Binder variants against an HTH cro/C1-type domain-containing protein

The target is an HTH cro/C1-type domain-containing protein.

Target sequence: MEDINIRIAQQVREIRLARGYTLDILASRCQVSRSAISLIERGEASPTAVVLEKLANGLGVPLTQLFDSPQNTQSPQPMVRRTQQAEWKDPETRYIRRQVSPPNWKSPFQIVEIEFPAQSRVTYETSTNSKVVLQQIWVIEGQIDIQLGENFYALQEGDCLAMQLDQPIIYSNPSSKAARYILVVCNELVSILKESS

Starting binder sequence: SPMTEEEIEYFLRIAEYFAEQFESEEERERFREAVKAGDEEAVEALLEEAGIEEKVEADDMEYFMRRLRKFIASLRQR

Here is the predicted structure of the unmutated complex.
């Protein structure tokens, strides 16, 4: 079984090199130290969800792309068994992210399942990029509160929220039970044009 | 297994990171040509002559050389 931190390490390096970024340039873009990025790229660190989001923002890709397999793996398949879906656990909050969609399959979207522990909270910073991630969140079990910029949404079982990830986002589960929800994430960043007025 | 067009394009963008370390456009073009031709010996010689290993992280160079060998293997299967 492949170590998920090794897969993340390879993906971060590959995207960084394809963007033409040195370690110093990426460090400046994402406010993650050069030494931390170096450790991550060698597979010697267990980065948190917040650190990975900062890296994704600095690289100009959706967070889901950091969890894909490196492109030098076997041919993409349209189906993936439940037992073959990669899981990742945030070292800080211990939330579990499962990549449901087949790895490296060309598609306009990805499906991710999250199990978010009781009494847990994650804050993501906004990208300053002109392109944003679109996603929808669909609660299957439990509850999750979302602060999206100045707007607050308390989601219960069955609720869905469509989101543009262009503002700071706080995920919070204040309840005594884990929440389980599905993310549908657009694979490509979507351009937003800011009108001059 | 053979590389797709998209995989080839992505590899060539990675190679461009190393091409940009050369000081002259003539050197850059020679490097690009050697990479596209799958000429590992020429790529290594160009990198050594220009001292590129001193300008990039050792881990990045090692990664590039692995990717180059995969690309060469793909060309030989065509």
């Amino acid at each position: 079984m492949e170590d998920i931190n090794i897969r993340i390490a390879q993906q971060v390096r590959e995207i960084r090199l394809a963007r033409g970024y040195t370690l110093d340039i990426l460090a400046s873009r994402c406010q993650v130290s050069r030494s931390a990025i170096s450790l991550i790229e060698r597979g010697e660190a267990s980065p948190t969800a917040v650190v990975l989001e900062k890296l994704a923002n600095g690289l100009g890709v959706p967070l889901t792309q950091l969890f894909d397999s490196p492109q030098n793996t076997q041919s993409p398949q349209p189906m993936v068994r439940r037992t073959q879906q990669a899981e990742w656990k945030d070292p800080e909050t211990r939330y579990i992210r499962r990549q449901v969609s087949p790895p490296n399959w060309k598609s306009p979207f990805q499906i991710v399942e999250i199990e978010f522990p009781a009494q847990s909270r994650v804050t993501y910073e906004t990208s300053t990029n002109s392109k944003v991630v679109l996603q929808q969140i669909w609660v299957i079990e439990g509850q999750i509160d979302i602060q999206l910029g100045e707007n607050f949404y308390a989601l219960q079982e069955g609720d869905c929220l469509a989101m543009q990830l262009d503002q700071p986002i706080i995920y919070s589960n204040p309840s005594s039970k884990a929440a389980r929800y599905i993310l549908v994430v657009c694979n490509e960043l979507v351009s937003i044009l800011k009108e001059s007025s | 297994s053979p590389m797709t067009e998209e995989e080839i394009e992505y590899f060539l963008r990675i190679a461009e990171y190393f091409a940009e370390q050369f000081e002259s456009e003539e050197e850059r073009e020679r490097f690009r040509e050697a990479v596209k031709a799958g000429d590992e010996e020429a790529v290594e010689a160009l990198l050594e002559e220009a001292g590129i290993e001193e300008k990039v992280e050792a881990d990045d160079m090692e990664y590039f050389m692995r990717r180059l060998r995969k690309f060469i293997a793909s060309l030989r299967q065509r």

Every structure here is computed, and each change in binding is a structure prediction model's judgement of the interface, not a laboratory measurement.

1. True or false: Asp60→Phe would boost the binder's affinity for the target. The comparison is with the starting design, which serves as the first running best. Asp60 sits on the binder's helix 4, forms salt bridges with the target's Arg13 and Arg16, and packs against the target's Leu17. The target's Glu41, also negative, is close by.

Result: False; predicted affinity goes down, and by a lot. The model no longer settles on a trustworthy arrangement, so no new contacts can be read for Phe60. A likely reason is that Phe carries no charge to pair with the two target arginines. Asp60 stays.

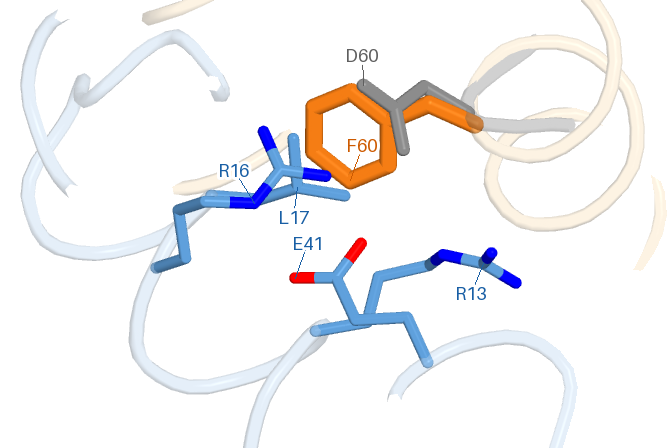
Close-up of Asp60→Phe laid onto the earlier design's pose, with the old side chain gray, the new one orange and the target's Arg13, Arg16, Leu17 and Glu41 blue. Here and below, any dashes link polar atoms that lie close in one sampled model; a bond that most other predictions lack is treated as absent in the text.

2. Can the Phe11→Val variant out-bind the running best? Phe11 is on the binder's helix 1 and has no steady contact with the target.

Result: No, it is predicted to fall short, by a plain margin. Val11 makes no steady target contact either, but the surroundings shift: the binder's Glu6 loses its salt bridge with the target's Lys106, and Ile14 loses its packing on Ala18. Arg67 gains packing on Asn72. Perhaps the smaller Val supports the binder's own structure less well, though the contacts cannot confirm this. Phe11 is kept.

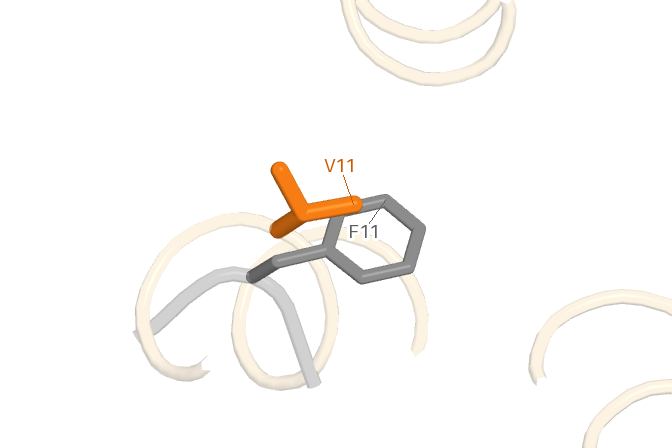
Close-up of Phe11→Val, with no target residue close enough to be drawn.

3. Does the Ile14→Leu/Glu57→Arg/Lys70→Gly variant enhance binding of the binder to the target? On helix 1, Ile14 packs on the target's Glu14, Leu17 and Ala18. In a loop, Glu57 packs on Leu23 and forms a salt bridge with Arg34. On helix 4, Lys70 packs on Asn72.

Result: No, it is predicted to reduce binding sharply. With no dependable pose, the new contacts are unknown. Arg57 would set a positive charge near the target's Arg34 where a negative one had been, which may contribute, but three replacements came together and none can be singled out. The running best is unchanged.

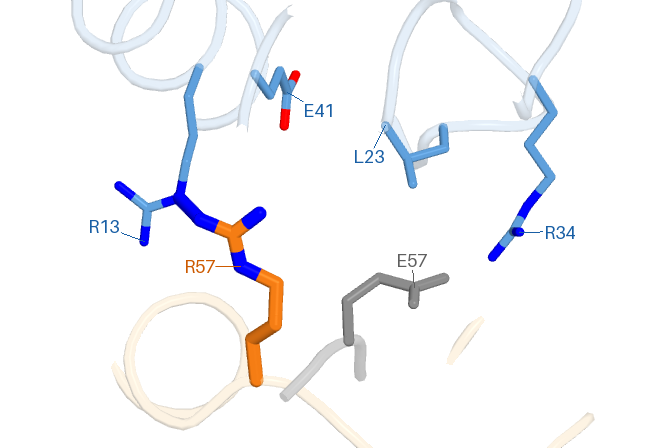
Close-up of Glu57→Arg, with the target's Arg13, Leu23, Arg34 and Glu41.

4. Would the Tyr10→Leu variant hurt the binder's grip on the target? Tyr10, on helix 1, packs on the target's Glu14, Ala18 and Gln71.

Result: No, the prediction is that it would improve it, by a plain margin. Leu10 packs only on Glu14, and the neighbouring Ile14 loses its packing on Ala18. The listed contacts shrink while the outcome improves, so they do not explain the gain. Leu10 is carried forward in the new running best.

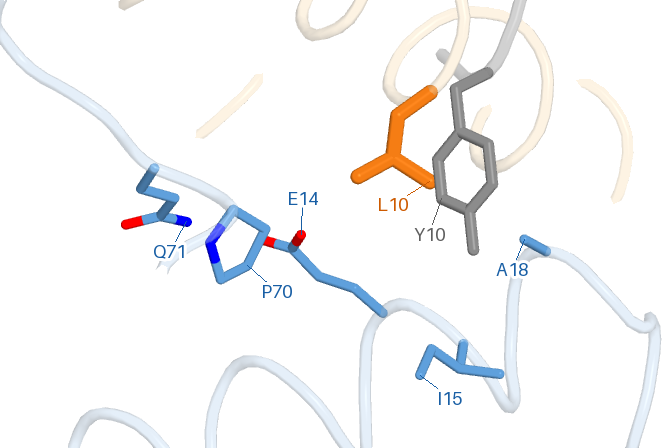
Close-up of Tyr10→Leu, with the target's Glu14, Ile15, Ala18, Pro70 and Gln71.

5. Is Arg13→Gly harmful or helpful? The binder's Arg13, on helix 1, packs on the target's Ala18 and hydrogen-bonds to that residue's backbone.

Result: Harmful, apparently, with a large predicted loss. Gly13 makes only slight contact with the target's Leu17 and Ala18. Glycine has no side chain to fill the space or form the hydrogen bond, which probably accounts for at least part of the drop. Arg13 remains.

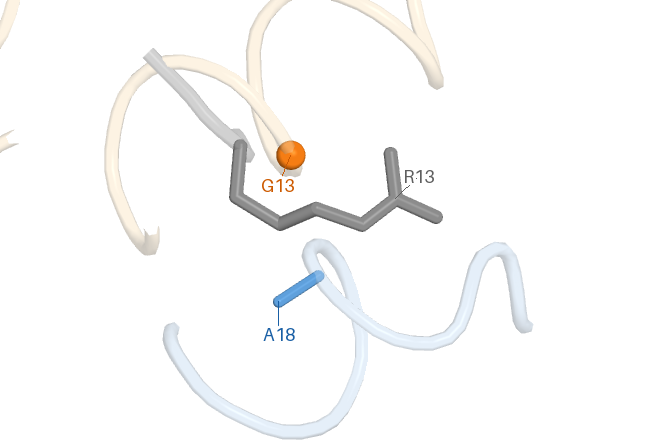
Close-up of Arg13→Gly, with the target's Ala18.

6. True or false: Arg67→Lys would boost the binder's affinity for the target. Arg67, on helix 4, forms a salt bridge with the target's Glu14 and packs on Gln71.

Result: False; predicted affinity stays about level. Lys67 still packs on Gln71 and gains a hydrogen bond to it, while the salt bridge with Glu14 is no longer seen. The new hydrogen bond may offset that loss, and the positive charge is preserved. With no gain to carry forward, the running best keeps Arg67.

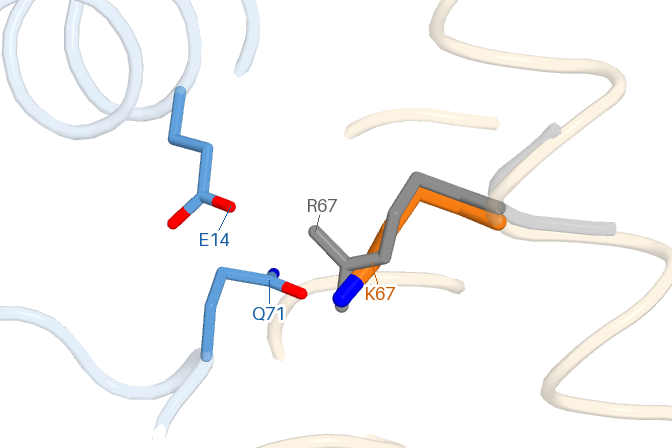
Close-up of Arg67→Lys, with the target's Glu14 and Gln71.

7. Can the Asp60→His variant out-bind the running best? Asp60 still holds its salt bridges with the target's Arg13 and Arg16 and its packing on Leu17.

Result: No, it is predicted to fall far short. Again the model offers no reliable placement, so His60 has no contacts to report. His can form hydrogen bonds, but it lacks the negative charge that pairs with two arginines, a plausible reason for the loss. Asp60 is retained.

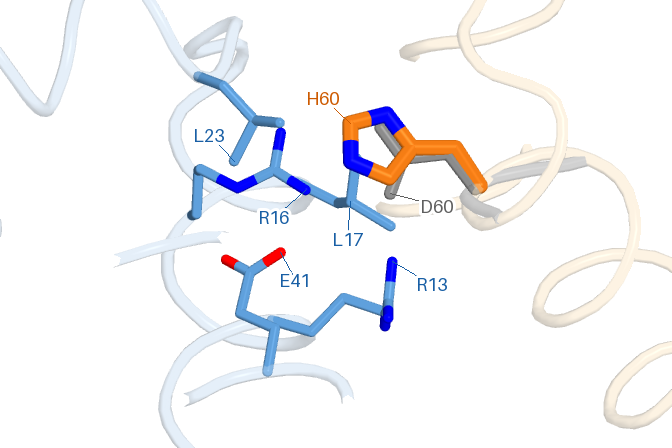
Close-up of Asp60→His laid onto the earlier design's pose, with the target's Arg13, Arg16, Leu17, Leu23 and Glu41.

8. Does the Ser1→Gln/Leu10→Phe/Arg67→Met variant enhance binding of the binder to the target? Ser1, in the loop at the binder's start, only grazes the target's Thr73. Leu10 packs on Glu14. Arg67 pairs with Glu14 and packs on Gln71.

Result: No, it is predicted to reduce binding greatly. Phe10 does spread over Glu14, Ala18 and Gln71, Glu7 now packs on Asn72, and Ile14 packs on Ala18. Gln1, however, has no steady contact, and Met67 makes only light contact with Asn72. Met cannot replace the positive charge facing Glu14, which may matter, but the three effects are not separated. None of these replacements is kept.

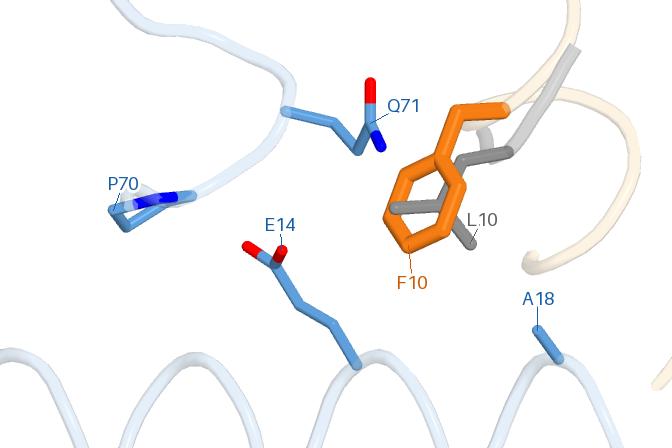
Close-up of Leu10→Phe, with the target's Glu14, Ala18, Pro70 and Gln71.

9. Would the Glu7→Gln/Tyr17→Phe/Lys70→Tyr variant hurt the binder's grip on the target? Glu7, on helix 1, lightly touches the target's Pro70, Gln71 and Asn72. Tyr17, on the same helix, packs on Leu17 and Gly20. Lys70, on helix 4, has a slight contact with Gln71.

Result: No, it would plainly improve it, according to the prediction. Gln7 packs on Gln71 and hydrogen-bonds to its backbone, Phe17 adds Thr22 to its packing, and Tyr70 packs on Asn72. Leu10 also gains packing on Gln71, while Ile14 gains Ala18 but loses Glu14. The broader contact is a likely reason, shared among three replacements. All three join Leu10 in the new running best.

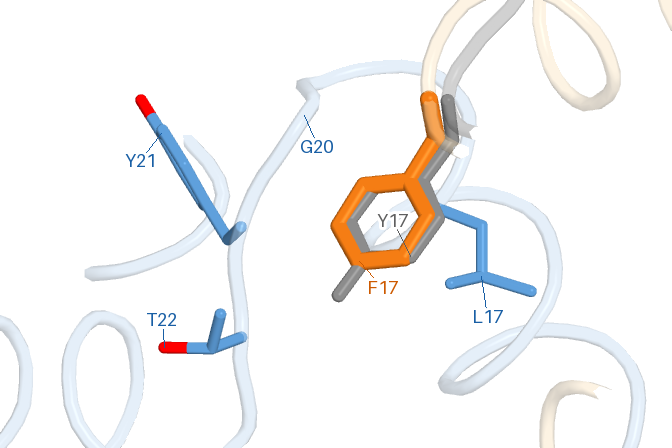
Close-up of Tyr17→Phe, with the target's Leu17, Gly20, Tyr21 and Thr22.

10. Is Gln7→Asn/Phe17→Leu/Tyr63→Lys harmful or helpful? Gln7 packs on the target's Gln71 and bonds to its backbone. Phe17 packs on Leu17, Gly20 and Thr22. Tyr63, on helix 4, packs on Arg13, Glu14 and Leu17 and hydrogen-bonds to Glu14.

Result: Harmful, apparently, with a large predicted loss and no pose firm enough to interpret. Both Phe17 and Tyr63 give up an aromatic ring that packs on the target's Leu17, which may be part of the problem. Which replacement does the most damage is unknown. The running best stands.

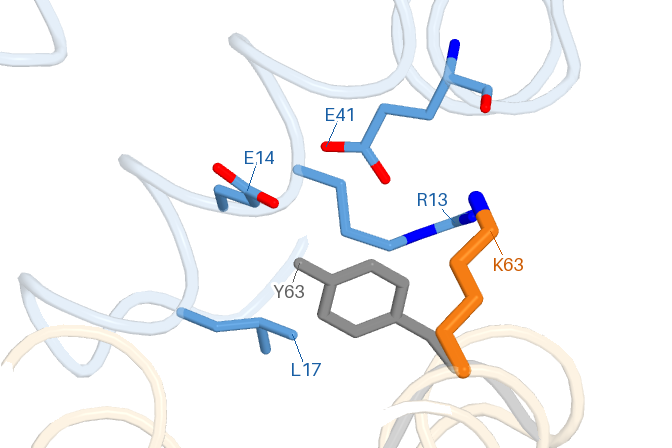
Close-up of Tyr63→Lys laid onto the earlier design's pose, with the target's Arg13, Glu14, Leu17 and Glu41.

11. True or false: Leu10→His/Arg13→Glu/Phe17→Asn would boost the binder's affinity for the target. All three lie on helix 1. Leu10 packs on the target's Glu14 and Gln71, Arg13 on Ala18, and Phe17 on Leu17, Gly20 and Thr22.

Result: False; predicted affinity goes down by a large margin, and the binder adopts a different pose. There, His10 packs on Ala18 and hydrogen-bonds to its backbone, Glu13 only just reaches Arg19, and Asn17 packs on Tyr21 and bonds to the backbone of Arg19. Small, polar Asn is a poor substitute for Phe against Leu17, a possible factor among three. The earlier residues stay.

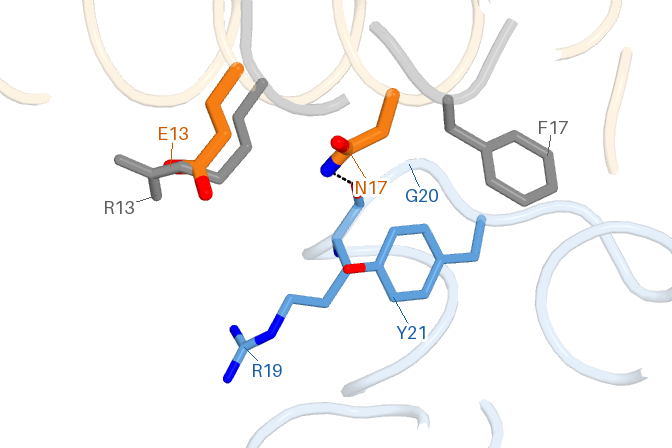
Close-up of Phe17→Asn and Arg13→Glu, with the old binder laid onto the new pose and the target's Arg19, Gly20 and Tyr21.

12. Can the Phe17→Trp variant out-bind the running best? This changes Phe17 alone, which packs on the target's Leu17, Gly20 and Thr22.

Result: No, it is predicted to fall far short. Trp17 still packs on Leu17 and Gly20 and adds a hydrogen bond to the backbone of Gly20, but its packing on Thr22 is gone. Nearby, Gln7 and Leu10 lose their contacts with Gln71, and Gln7 bonds to the backbone of Pro70 instead. Trp's greater bulk may be what disturbs the fit. Phe17 is kept.

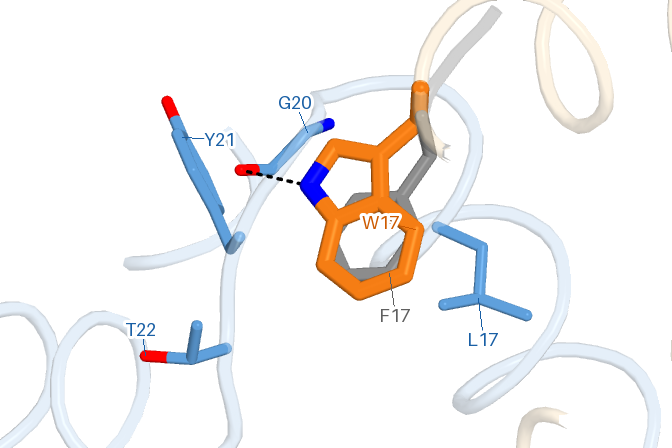
Close-up of Phe17→Trp, with the target's Leu17, Gly20, Tyr21 and Thr22.

13. Does the Phe17→Asn/Asp60→Gln/Tyr70→Ser variant enhance binding of the binder to the target? Phe17 packs on the target's Leu17, Gly20 and Thr22, Asp60 pairs with Arg13 and Arg16, and Tyr70 packs on Asn72.

Result: No, it is predicted to reduce binding greatly, and the model gives no pose to rely on. Gln60 is polar but uncharged, so it cannot keep the salt bridges, a likely contributor. The other two replacements also remove aromatic rings, so the blame cannot be divided. Nothing is carried forward.

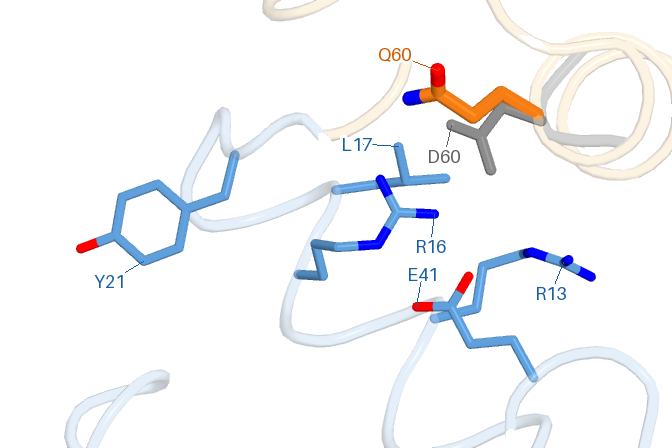
Close-up of Asp60→Gln laid onto the earlier design's pose, with the target's Arg13, Arg16, Leu17, Tyr21 and Glu41.

14. Would the Gln7→Asn/Arg13→Phe/Asp60→Glu variant hurt the binder's grip on the target? Gln7 packs on the target's Gln71 and bonds to its backbone, Arg13 packs on Ala18, and Asp60 pairs with Arg13 and Arg16 of the target.

Result: Yes, it would weaken predicted binding severely, and no contacts can be read with confidence. Glu60 keeps the negative charge but is longer than Asp, so a size mismatch is possible. Because positions 7 and 13 change too, this variant does not show whether Glu alone would be tolerated. The running best is untouched.

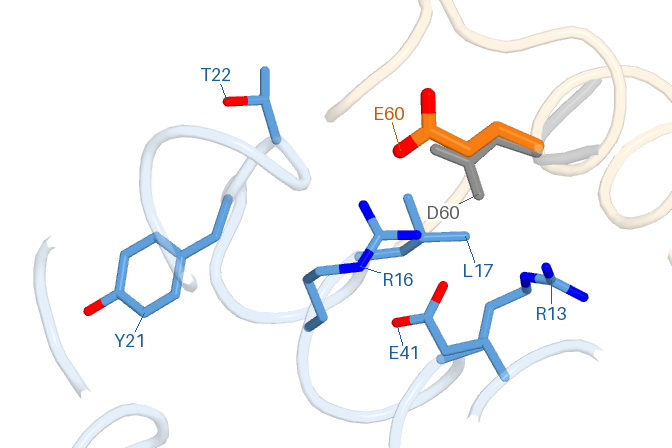
Close-up of Asp60→Glu laid onto the earlier design's pose, with the target's Arg13, Arg16, Leu17, Tyr21, Thr22 and Glu41.

15. Is Leu10→Ser/Ile14→Val/Tyr63→Phe harmful or helpful? Leu10 packs on the target's Glu14 and Gln71, and Ile14 on Leu17 and Ala18. Tyr63 packs on Arg13, Glu14 and Leu17 and hydrogen-bonds to Glu14.

Result: Helpful, apparently, by a plain predicted margin. Ser10 hydrogen-bonds to Glu14, Val14 keeps the packing on Leu17 and Ala18, and Phe63 adds Gln10 to its packing while giving up the hydrogen bond. Ser1 gains contacts with Asn72 and Gln74, whereas Gln7 loses those with Gln71 and Tyr70 its packing on Asn72. The new contacts may outweigh the lost ones, but no single replacement earns the credit. All three enter the running best.

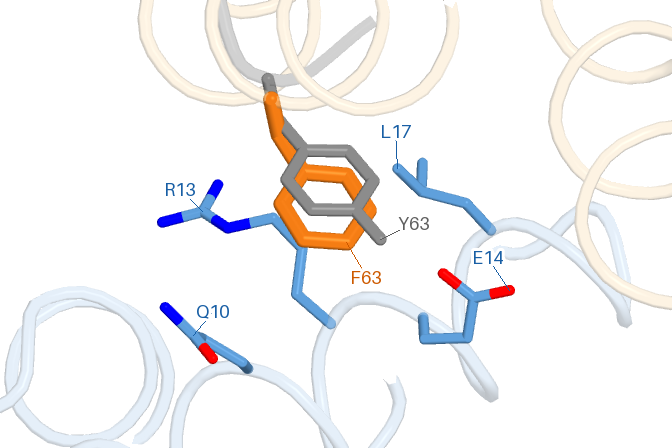
Close-up of Tyr63→Phe, with the target's Gln10, Arg13, Glu14 and Leu17.

16. True or false: Asp60→Gly would boost the binder's affinity for the target. Asp60 still forms salt bridges with the target's Arg13 and Arg16 and packs on Leu17.

Result: False; predicted affinity goes down by a large margin, with no credible pose to examine. Gly removes the whole side chain, and with it the negative charge, which probably explains much of the loss. Asp60 stays.

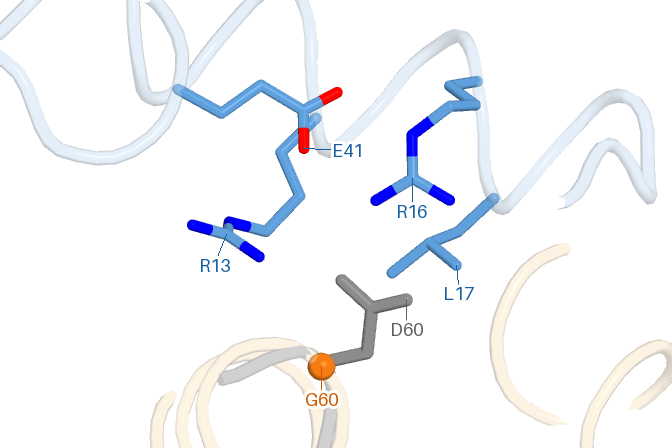
Close-up of Asp60→Gly laid onto the earlier design's pose, with the target's Arg13, Arg16, Leu17 and Glu41.

The overall best is the variant from paragraph 15. It differs from the start by Glu7→Gln, Tyr10→Ser, Ile14→Val, Tyr17→Phe, Tyr63→Phe and Lys70→Tyr, and is predicted to bind far better than the starting design.

Final binder sequence: SPMTEEQIESFLRVAEFFAEQFESEEERERFREAVKAGDEEAVEALLEEAGIEEKVEADDMEFFMRRLRYFIASLRQR

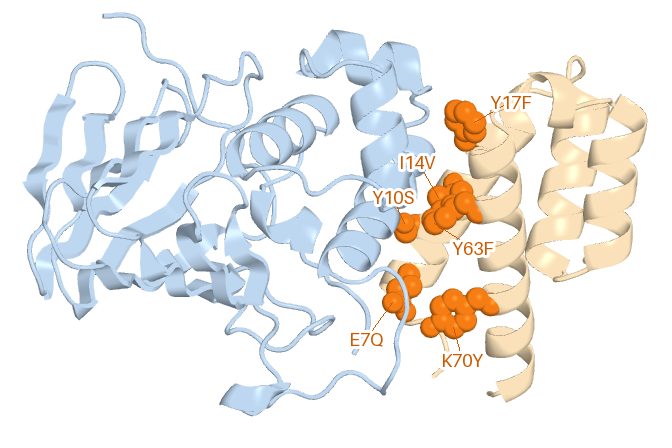
The whole final complex, with the target pale blue, the binder pale orange and the side chains that differ from the start shown as orange spheres.

What this target wants from a binder

The predictions favor a negative charge at binder position 60, facing the target's Arg13 and Arg16. Phe, His and Gly each fail there alone, so Asp is the choice to keep; Glu was tried only alongside other changes.

Around the target's Leu17, they favor nonpolar side chains of the right size. Phe suits position 17, where Trp alone does badly and Leu and Asn appear only in losing combinations. Phe at 63 and Val at 14 belong to the best design, though their separate effects are unknown.

Position 13 favors Arg: Gly alone is costly, and Glu and Phe occur only in losing groups. Position 67 accepts Arg or Lys, which suggests that a positive charge near Glu14 is useful. Position 10 favors something smaller than Tyr: Leu helps alone, and Ser is part of the best combination.

At the edge, Gln7 and Tyr70 arrived together in an improved variant. In the final model, Gln7 hydrogen-bonds to Asn72, while Tyr70 packs on Gln71 and bonds to the backbone of Asn72. Two salt bridges also deserve care: Glu6 with Lys106, which was never edited directly, and Glu57 with Arg34, whose reversal to Arg was tried only in a losing group.

Finally, a residue without target contacts can still matter, as Phe11 shows. What to avoid, on these predictions, is removing the charge at 60, stripping the side chain at 13, or putting Trp at 17.